# Side-chain choices in a minibinder against peptide deformylase

Target, peptide deformylase: MSVLQVLHIPDERLRKVAKPVEEVNAEIQRIVDDMFETMYAEEGIGLAATQVDIHQRIIVIDVSENRDERLVLINPELLEKSGETGIEEGCLSIPEQRALVPRAEKVKIRALDRDGKPFELEADGLLAICIQHEMDHLVGKLFMDYLSPLKQQRIRQKVEKLDRLKARA

Starting binder, 70 residues: QMSHEEYIERYFPDDADYLKEILNGDGLDEVIEYFGAEDFEELAAAGDEDGEYLYTFYKFLKQYKEEQNQ

Predicted complex (target, then binder):
Amino acid sequence: MSVLQVLHIPDERLRKVAKPVEEVNAEIQRIVDDMFETMYAEEGIGLAATQVDIHQRIIVIDVSENRDERLVLINPELLEKSGETGIEEGCLSIPEQRALVPRAEKVKIRALDRDGKPFELEADGLLAICIQHEMDHLVGKLFMDYLSPLKQQRIRQKVEKLDRLKARA
Amino acid sequence: QMSHEEYIERYFPDDADYLKEILNGDGLDEVIEYFGAEDFEELAAAGDEDGEYLYTFYKFLKQYKEEQNQ
């Protein structure tokens, strides 16, 4: 049970495409548990395995106010989406930056839970946005990719400056 | 005789408010230095549309700063 290192842009490992999990075994369950610990320690609501240099299709989410409603998505598949929405999104791999990103308002997905049991989920609101955000990570896509080239370069500049200042500490 | 604000809205409409914040902020030199270190001119010469946009933006910032120094 450990806090994993979260990758920051411009790390190229964030661009790798995750492979499907073949079997949800004790190793996968340990990864899920470490990812939740990492997400909570970083005060995030979602985390994809890609962000911690694990290139398997694993997502952990907890959008609840009390931080006690764990959601695990292994091998998630988007079945349906509808509507348009957007909020100011943040990302643990793009620290201190937020931007409005277009998303579907509602999604229906299929995935495996922590025990490898299949389930379907219909989501809206913050959860729908979070699911789409985290599924993008599994194919090497970041929320900044939706922004203009100028905004992308400014975000990159700000994160590099932030990380440089933290390294001096 | 187009103002810098009118030029920005005409040629960078999707980034107009953001660019105005850059010009009105105290980080202009840092932005110019960062954008000048990239190879946007080479990308633009190769026909990359994003490179053309970013190179045009970089040239505008340099010209703006030169005008402020006169």

The site was a helical stretch of the target from P149 to K161, plus the loop residue S148 just before it. It offered nonpolar surface at P149 and L150, glutamines at Q153 and Q157, and positive charges including K151, R154 and K161. Throughout, residues numbered 148 and above are the target's, and lower numbers are the binder's.

All structures and effects on binding here were computed rather than measured, so they are best read as plausible estimates. Each trial made one mutation in the current lead, the best design up to that point, and was judged against it.

## Helix 3 aromatics and the loop before helix 2

The first trial changed F to H at position 35, in helix 3, where the phenylalanine lay against target Q153. The variant showed a loss in predicted affinity. It had no reliably placed complex, so its contacts could not be read, but a smaller, more polar ring may have been a poor substitute.

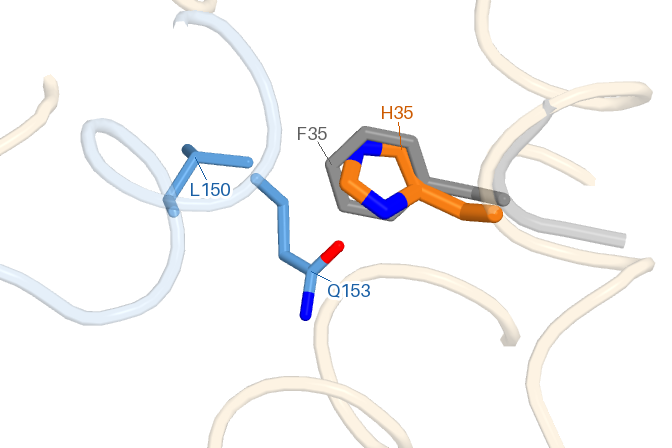
F to H at position 35, with the old side chain in gray, the new one in orange, and target L150 and Q153 in blue. Only one of the repeated predictions is pictured each time, with dashes for its possible hydrogen bonds; the text goes by what most predictions agree on, which may be fewer bonds.

The same contact with Q153 was tested by changing F to T at position 35. The target was predicted to find this binder a looser partner. The binding mode was again uncertain, and threonine presumably covered too little of the space the ring had filled.

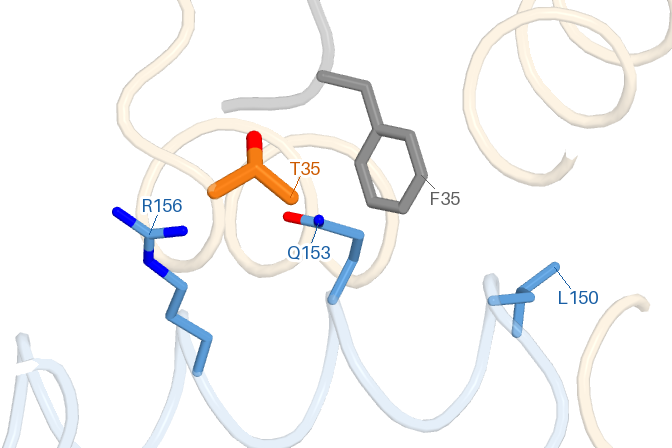
F to T at position 35 near target L150, Q153 and R156, with the variant laid onto the earlier design's pose.

Next door, Y to T at position 34 replaced a ring that rested on target Q157. Relative to the current lead, modelled affinity decreased. No dependable arrangement emerged, so the loss of a broad surface against Q157 is only a likely explanation.

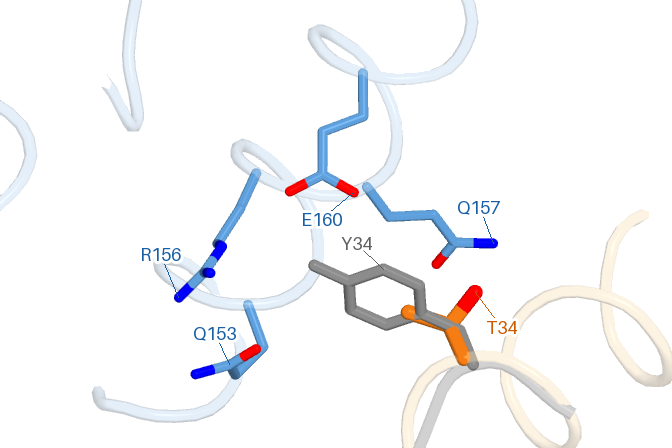
Y to T at position 34, overlaid on the earlier design's pose, with target Q153, R156, Q157 and E160.

In the loop before helix 2, D to W at position 15 replaced an aspartate that hydrogen-bonded to S148, touched L150 and formed a salt bridge with K151. The result was a large loss in predicted affinity. The variant could not be positioned with confidence. Tryptophan is bulky and uncharged, and probably could not reproduce those short-range polar interactions.

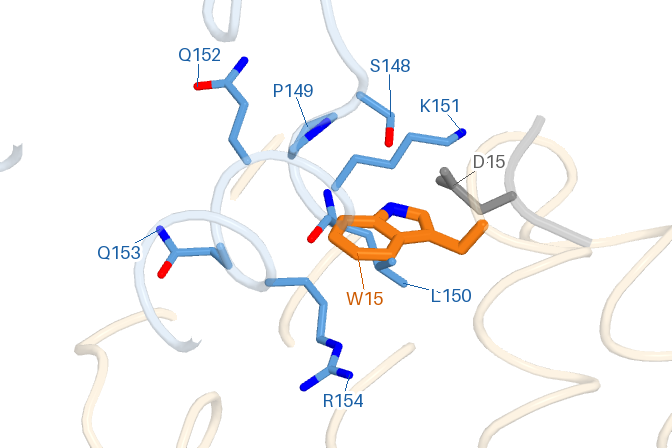
D to W at position 15, overlaid on the earlier design's pose, with target residues S148 through R154.

Back in helix 3, F to V at position 35 exchanged the ring on Q153 for a small, branched hydrocarbon. This was expected to make the binder a looser partner. There was no trustworthy geometry to inspect, though the outcome suggested that nonpolar character alone was not enough here.

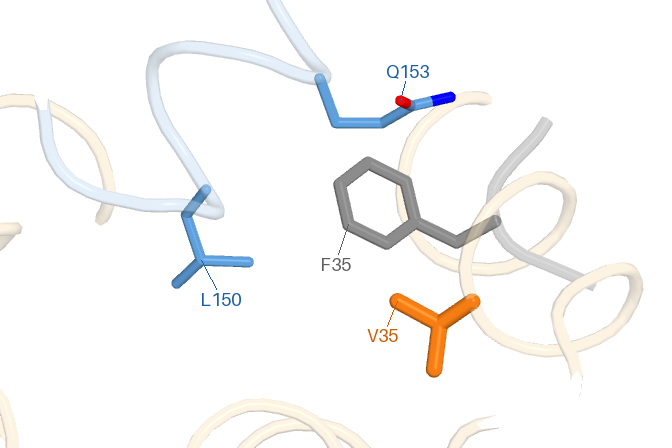
F to V at position 35, beside target L150 and Q153.

## Helix 3 and its flanking loops

G to D at position 27 added a side chain in the loop before helix 3, where glycine had made no consistent contact with the target. Computed affinity increased. D27 formed a salt bridge with R154, which binder Y18, I22 and V31 already lay against, so the gain plausibly came from giving the arginine's charge a partner. This variant became the current lead.

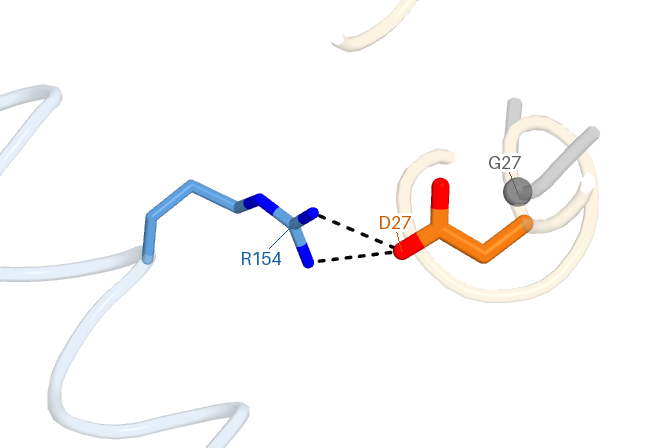
G to D at position 27, with target R154.

E to D at position 30 shortened a helix 3 residue that had a backbone hydrogen bond with Q157 and both leaned on K161 and formed a salt bridge with it. Predicted affinity came out about level. Aspartate gave up the packing but retained the hydrogen bond and salt bridge, suggesting that the extra length mattered little. The current lead kept E30.

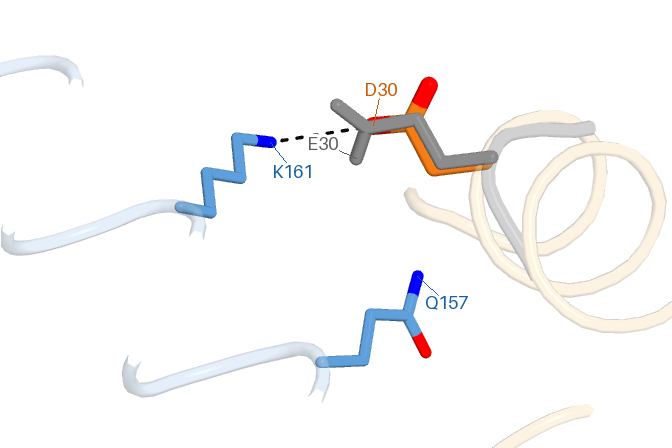
E to D at position 30, with target Q157 and K161.

F to D at position 35 put an acid in place of the ring against Q153. The binder was modelled as a looser partner. D35 made no lasting target contact. Elsewhere, Y34 settled against Q153 and Y53 against P149, while D14 lost its backbone hydrogen bond to K151. A short, charged side chain apparently could not replace the ring's packing, even at a positively charged site.

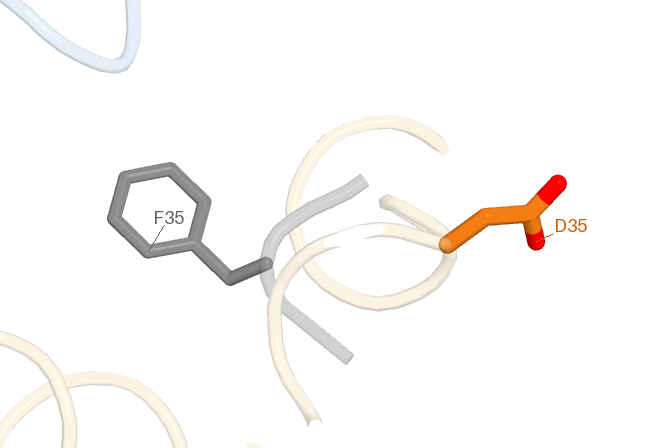
F to D at position 35, with the old binder laid onto the new pose and no target residue near enough to draw.

In the loop after helix 3, E to Q at position 38 neutralized a residue with no regular target contact. Predicted affinity rose, and the mutation was carried forward alongside D27. Q38 only grazed Q153, and Y53 gained contact with P149. These small changes did not clearly explain the result, although removing a charge from an acid-rich part of the binder may have eased internal repulsion.

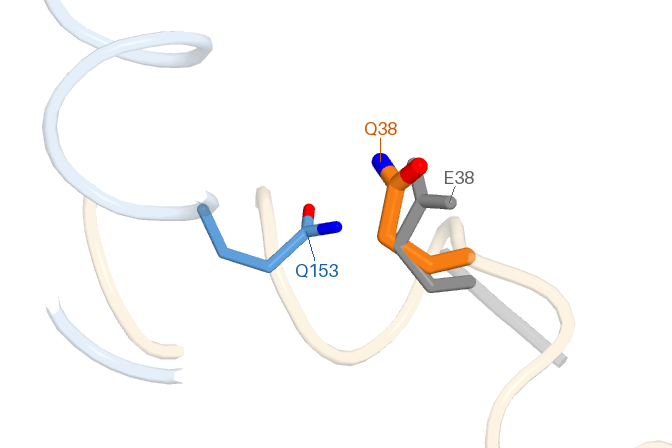
E to Q at position 38, with target Q153.

## The surface around target P149 and L150

L to V at position 19 altered a helix 2 residue that had not consistently reached the target. The variant gave a gain in predicted affinity. V19 made only glancing contact with L150, too little to account for the change, so the smaller residue may have acted through the packing of its neighbors. The current lead now carried V19, D27 and Q38.

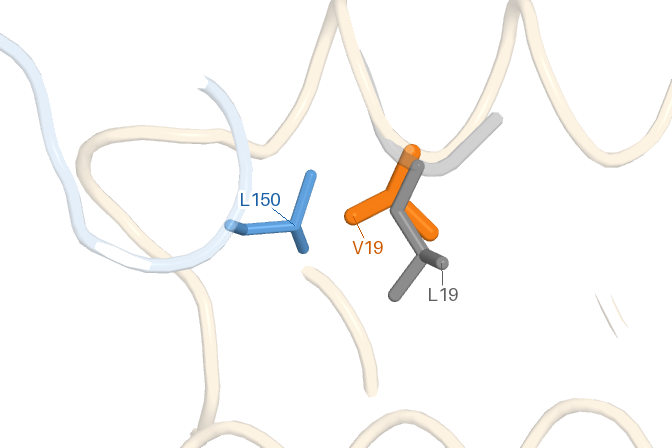
L to V at position 19, with target L150.

In helix 5, L to Y at position 54 enlarged a side chain nestled against P149, L150 and Q153. The target was predicted to find this a far looser partner. Tyrosine still touched P149 and Q153 and hydrogen-bonded to the P149 backbone, but no longer met L150. Y34 also gained a hydrogen bond to Q153, and F35 a contact with L150. The added interactions seemingly could not make up for leucine's fit.

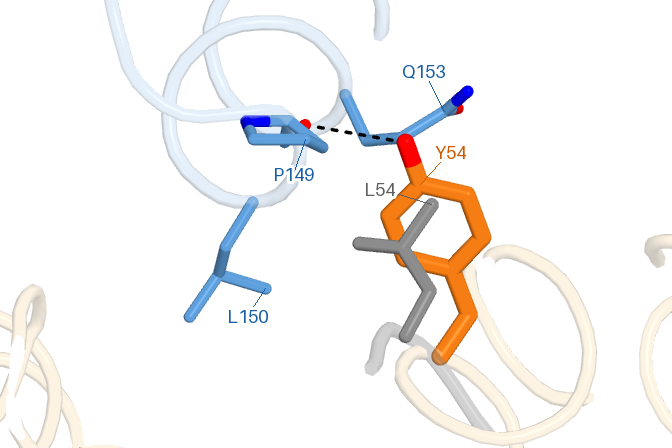
L to Y at position 54, with target P149, L150 and Q153.

One turn along, F to I at position 57 replaced a ring that sat on L150. Modelled affinity was maintained, and F57 stayed in the current lead. Isoleucine still met L150, F35 now did too, and Y34 lay against E160 and hydrogen-bonded to it. Nonpolar contact here did not appear to require an aromatic ring.

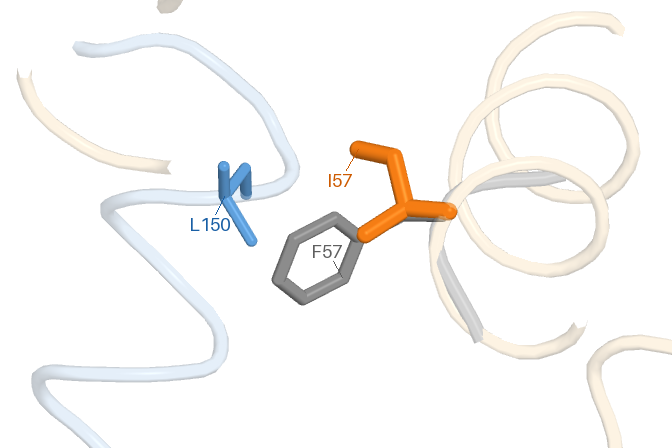
F to I at position 57, with target L150.

## Along the target helix, from L150 to K161

E to N at position 30 put a neutral amide where glutamate had paired with K161 and made a backbone hydrogen bond with Q157. The outcome was a loss in predicted affinity. The hydrogen bond survived, but the salt bridge did not. Since the similarly sized aspartate had been tolerated, the missing charge was the likely cause.

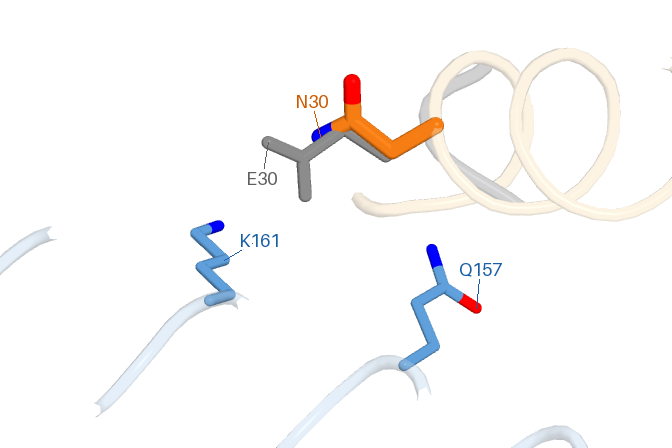
E to N at position 30, with target Q157 and K161.

F to M at position 57 swapped the ring on L150 for a flexible nonpolar chain. In the prediction, the target saw an essentially unchanged partner, and the mutation was not kept. M57 preserved the L150 contact, I22 gained one, and Y34 again touched and hydrogen-bonded to E160. As with isoleucine, a different hydrophobic shape seemed adequate.

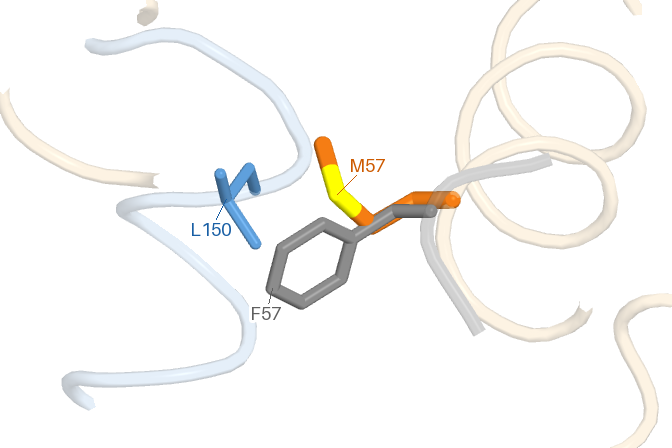
F to M at position 57, with target L150.

D to E at position 27 lengthened the acid paired with R154. Computed affinity held roughly steady, so D27 remained. Glutamate made the same salt bridge, perhaps because the loop and the long arginine side chain could accommodate either reach.

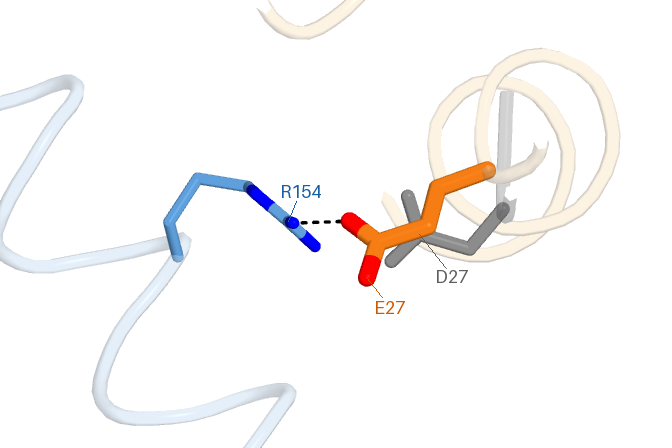
D to E at position 27, with target R154.

F to Q at position 35 replaced the ring on Q153 with a fairly long, neutral polar side chain. The variant lost predicted affinity. Q35 only brushed Q153, and although Y34 gained a hydrogen bond to E160, E30 lost its backbone bond with Q157. Together with the other substitutions here, this pointed to a need for both bulk and a nonpolar face.

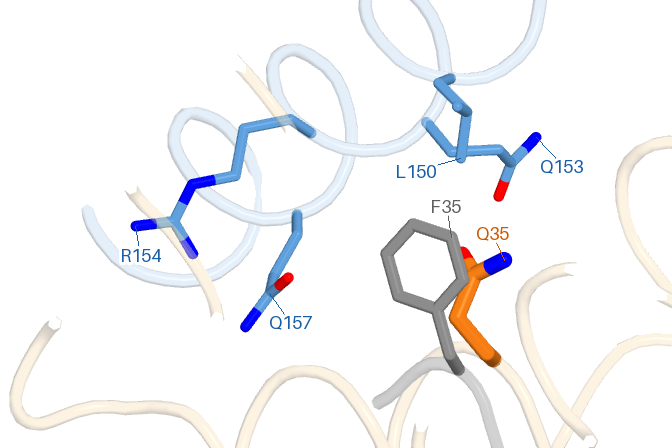
F to Q at position 35, with target L150, Q153, R154 and Q157.

E to K at position 30 reversed the charge of the residue that bridged to K161 and shared a backbone hydrogen bond with Q157. The binder was expected to be a much looser partner. The backbone bond persisted, but K30 placed a positive charge close to K161. Turning attraction into repulsion would explain why this cost more than the neutral asparagine had.

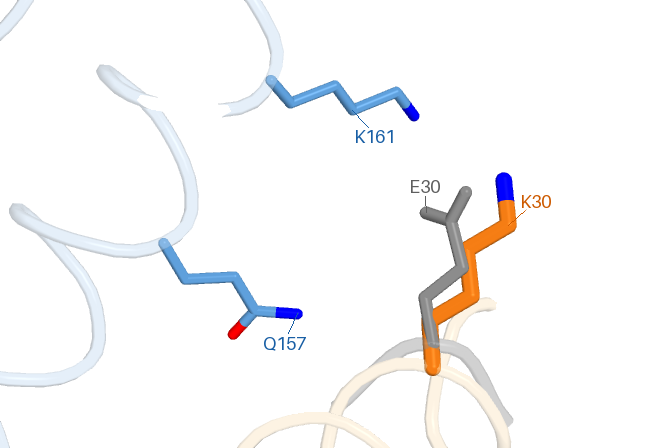
E to K at position 30, with target Q157 and K161.

V to H at position 31 changed a small helix 3 residue tucked against R154. Compared with the current lead, predicted affinity fell sharply. Histidine still touched R154 and even hydrogen-bonded to it, so the contacts alone did not explain the drop. A larger, polar ring may have been costly to bury where valine had fitted.

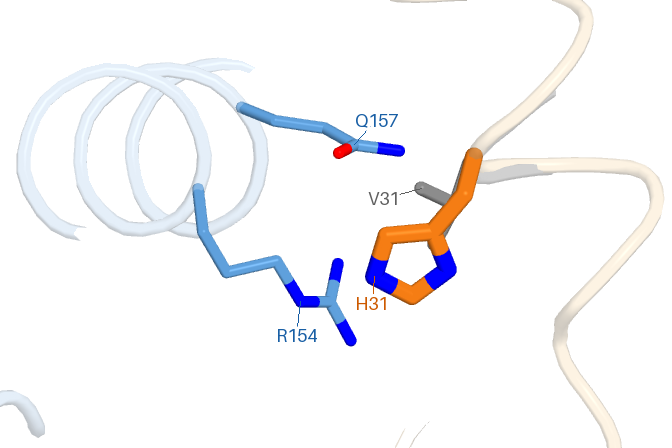
V to H at position 31, with target R154 and Q157.

## The whole interface

The best design overall was: QMSHEEYIERYFPDDADYVKEILNGDDLDEVIEYFGAQDFEELAAAGDEDGEYLYTFYKFLKQYKEEQNQ

It combined G to D at position 27, E to Q at position 38 and L to V at position 19. Its predicted binding was far better than that of the starting design, and its interface was modelled with confidence.

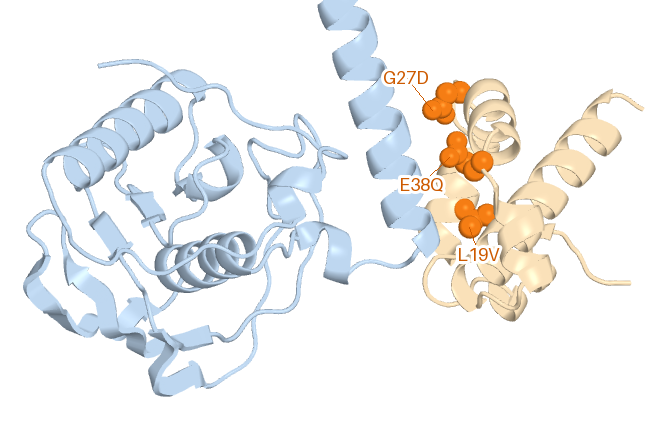
The whole final complex, with the target in pale blue, the binder in pale orange and the side chains that differ from the start as orange spheres.

The predictions favored acids placed opposite the target's positive charges: binder position 15 at K151, 27 at R154 and 30 at K161. Either D or E served at 27 and 30. At 30, a neutral amide was unfavorable and lysine much more so, while at 15 the only replacement tried, tryptophan, was strongly disfavored. Negative charge did not help everywhere, since Q was preferred to E at 38, on the fringe of the interface.

For packing, the predictions favored keeping the aromatics Y34 on Q157 and F35 on Q153, along with V31 against R154 and L54 across P149, L150 and Q153. Position 57 accepted F, I or M against L150, and position 19 did better with V than with L. Binder D14, Y18, I22, F40, D50 and Y53 also contacted the target, but their preferences were not tested. The packing changes to avoid were smaller or more polar side chains at 34 and 35, and larger rings with polar groups at 31 and 54, even when these added a hydrogen bond.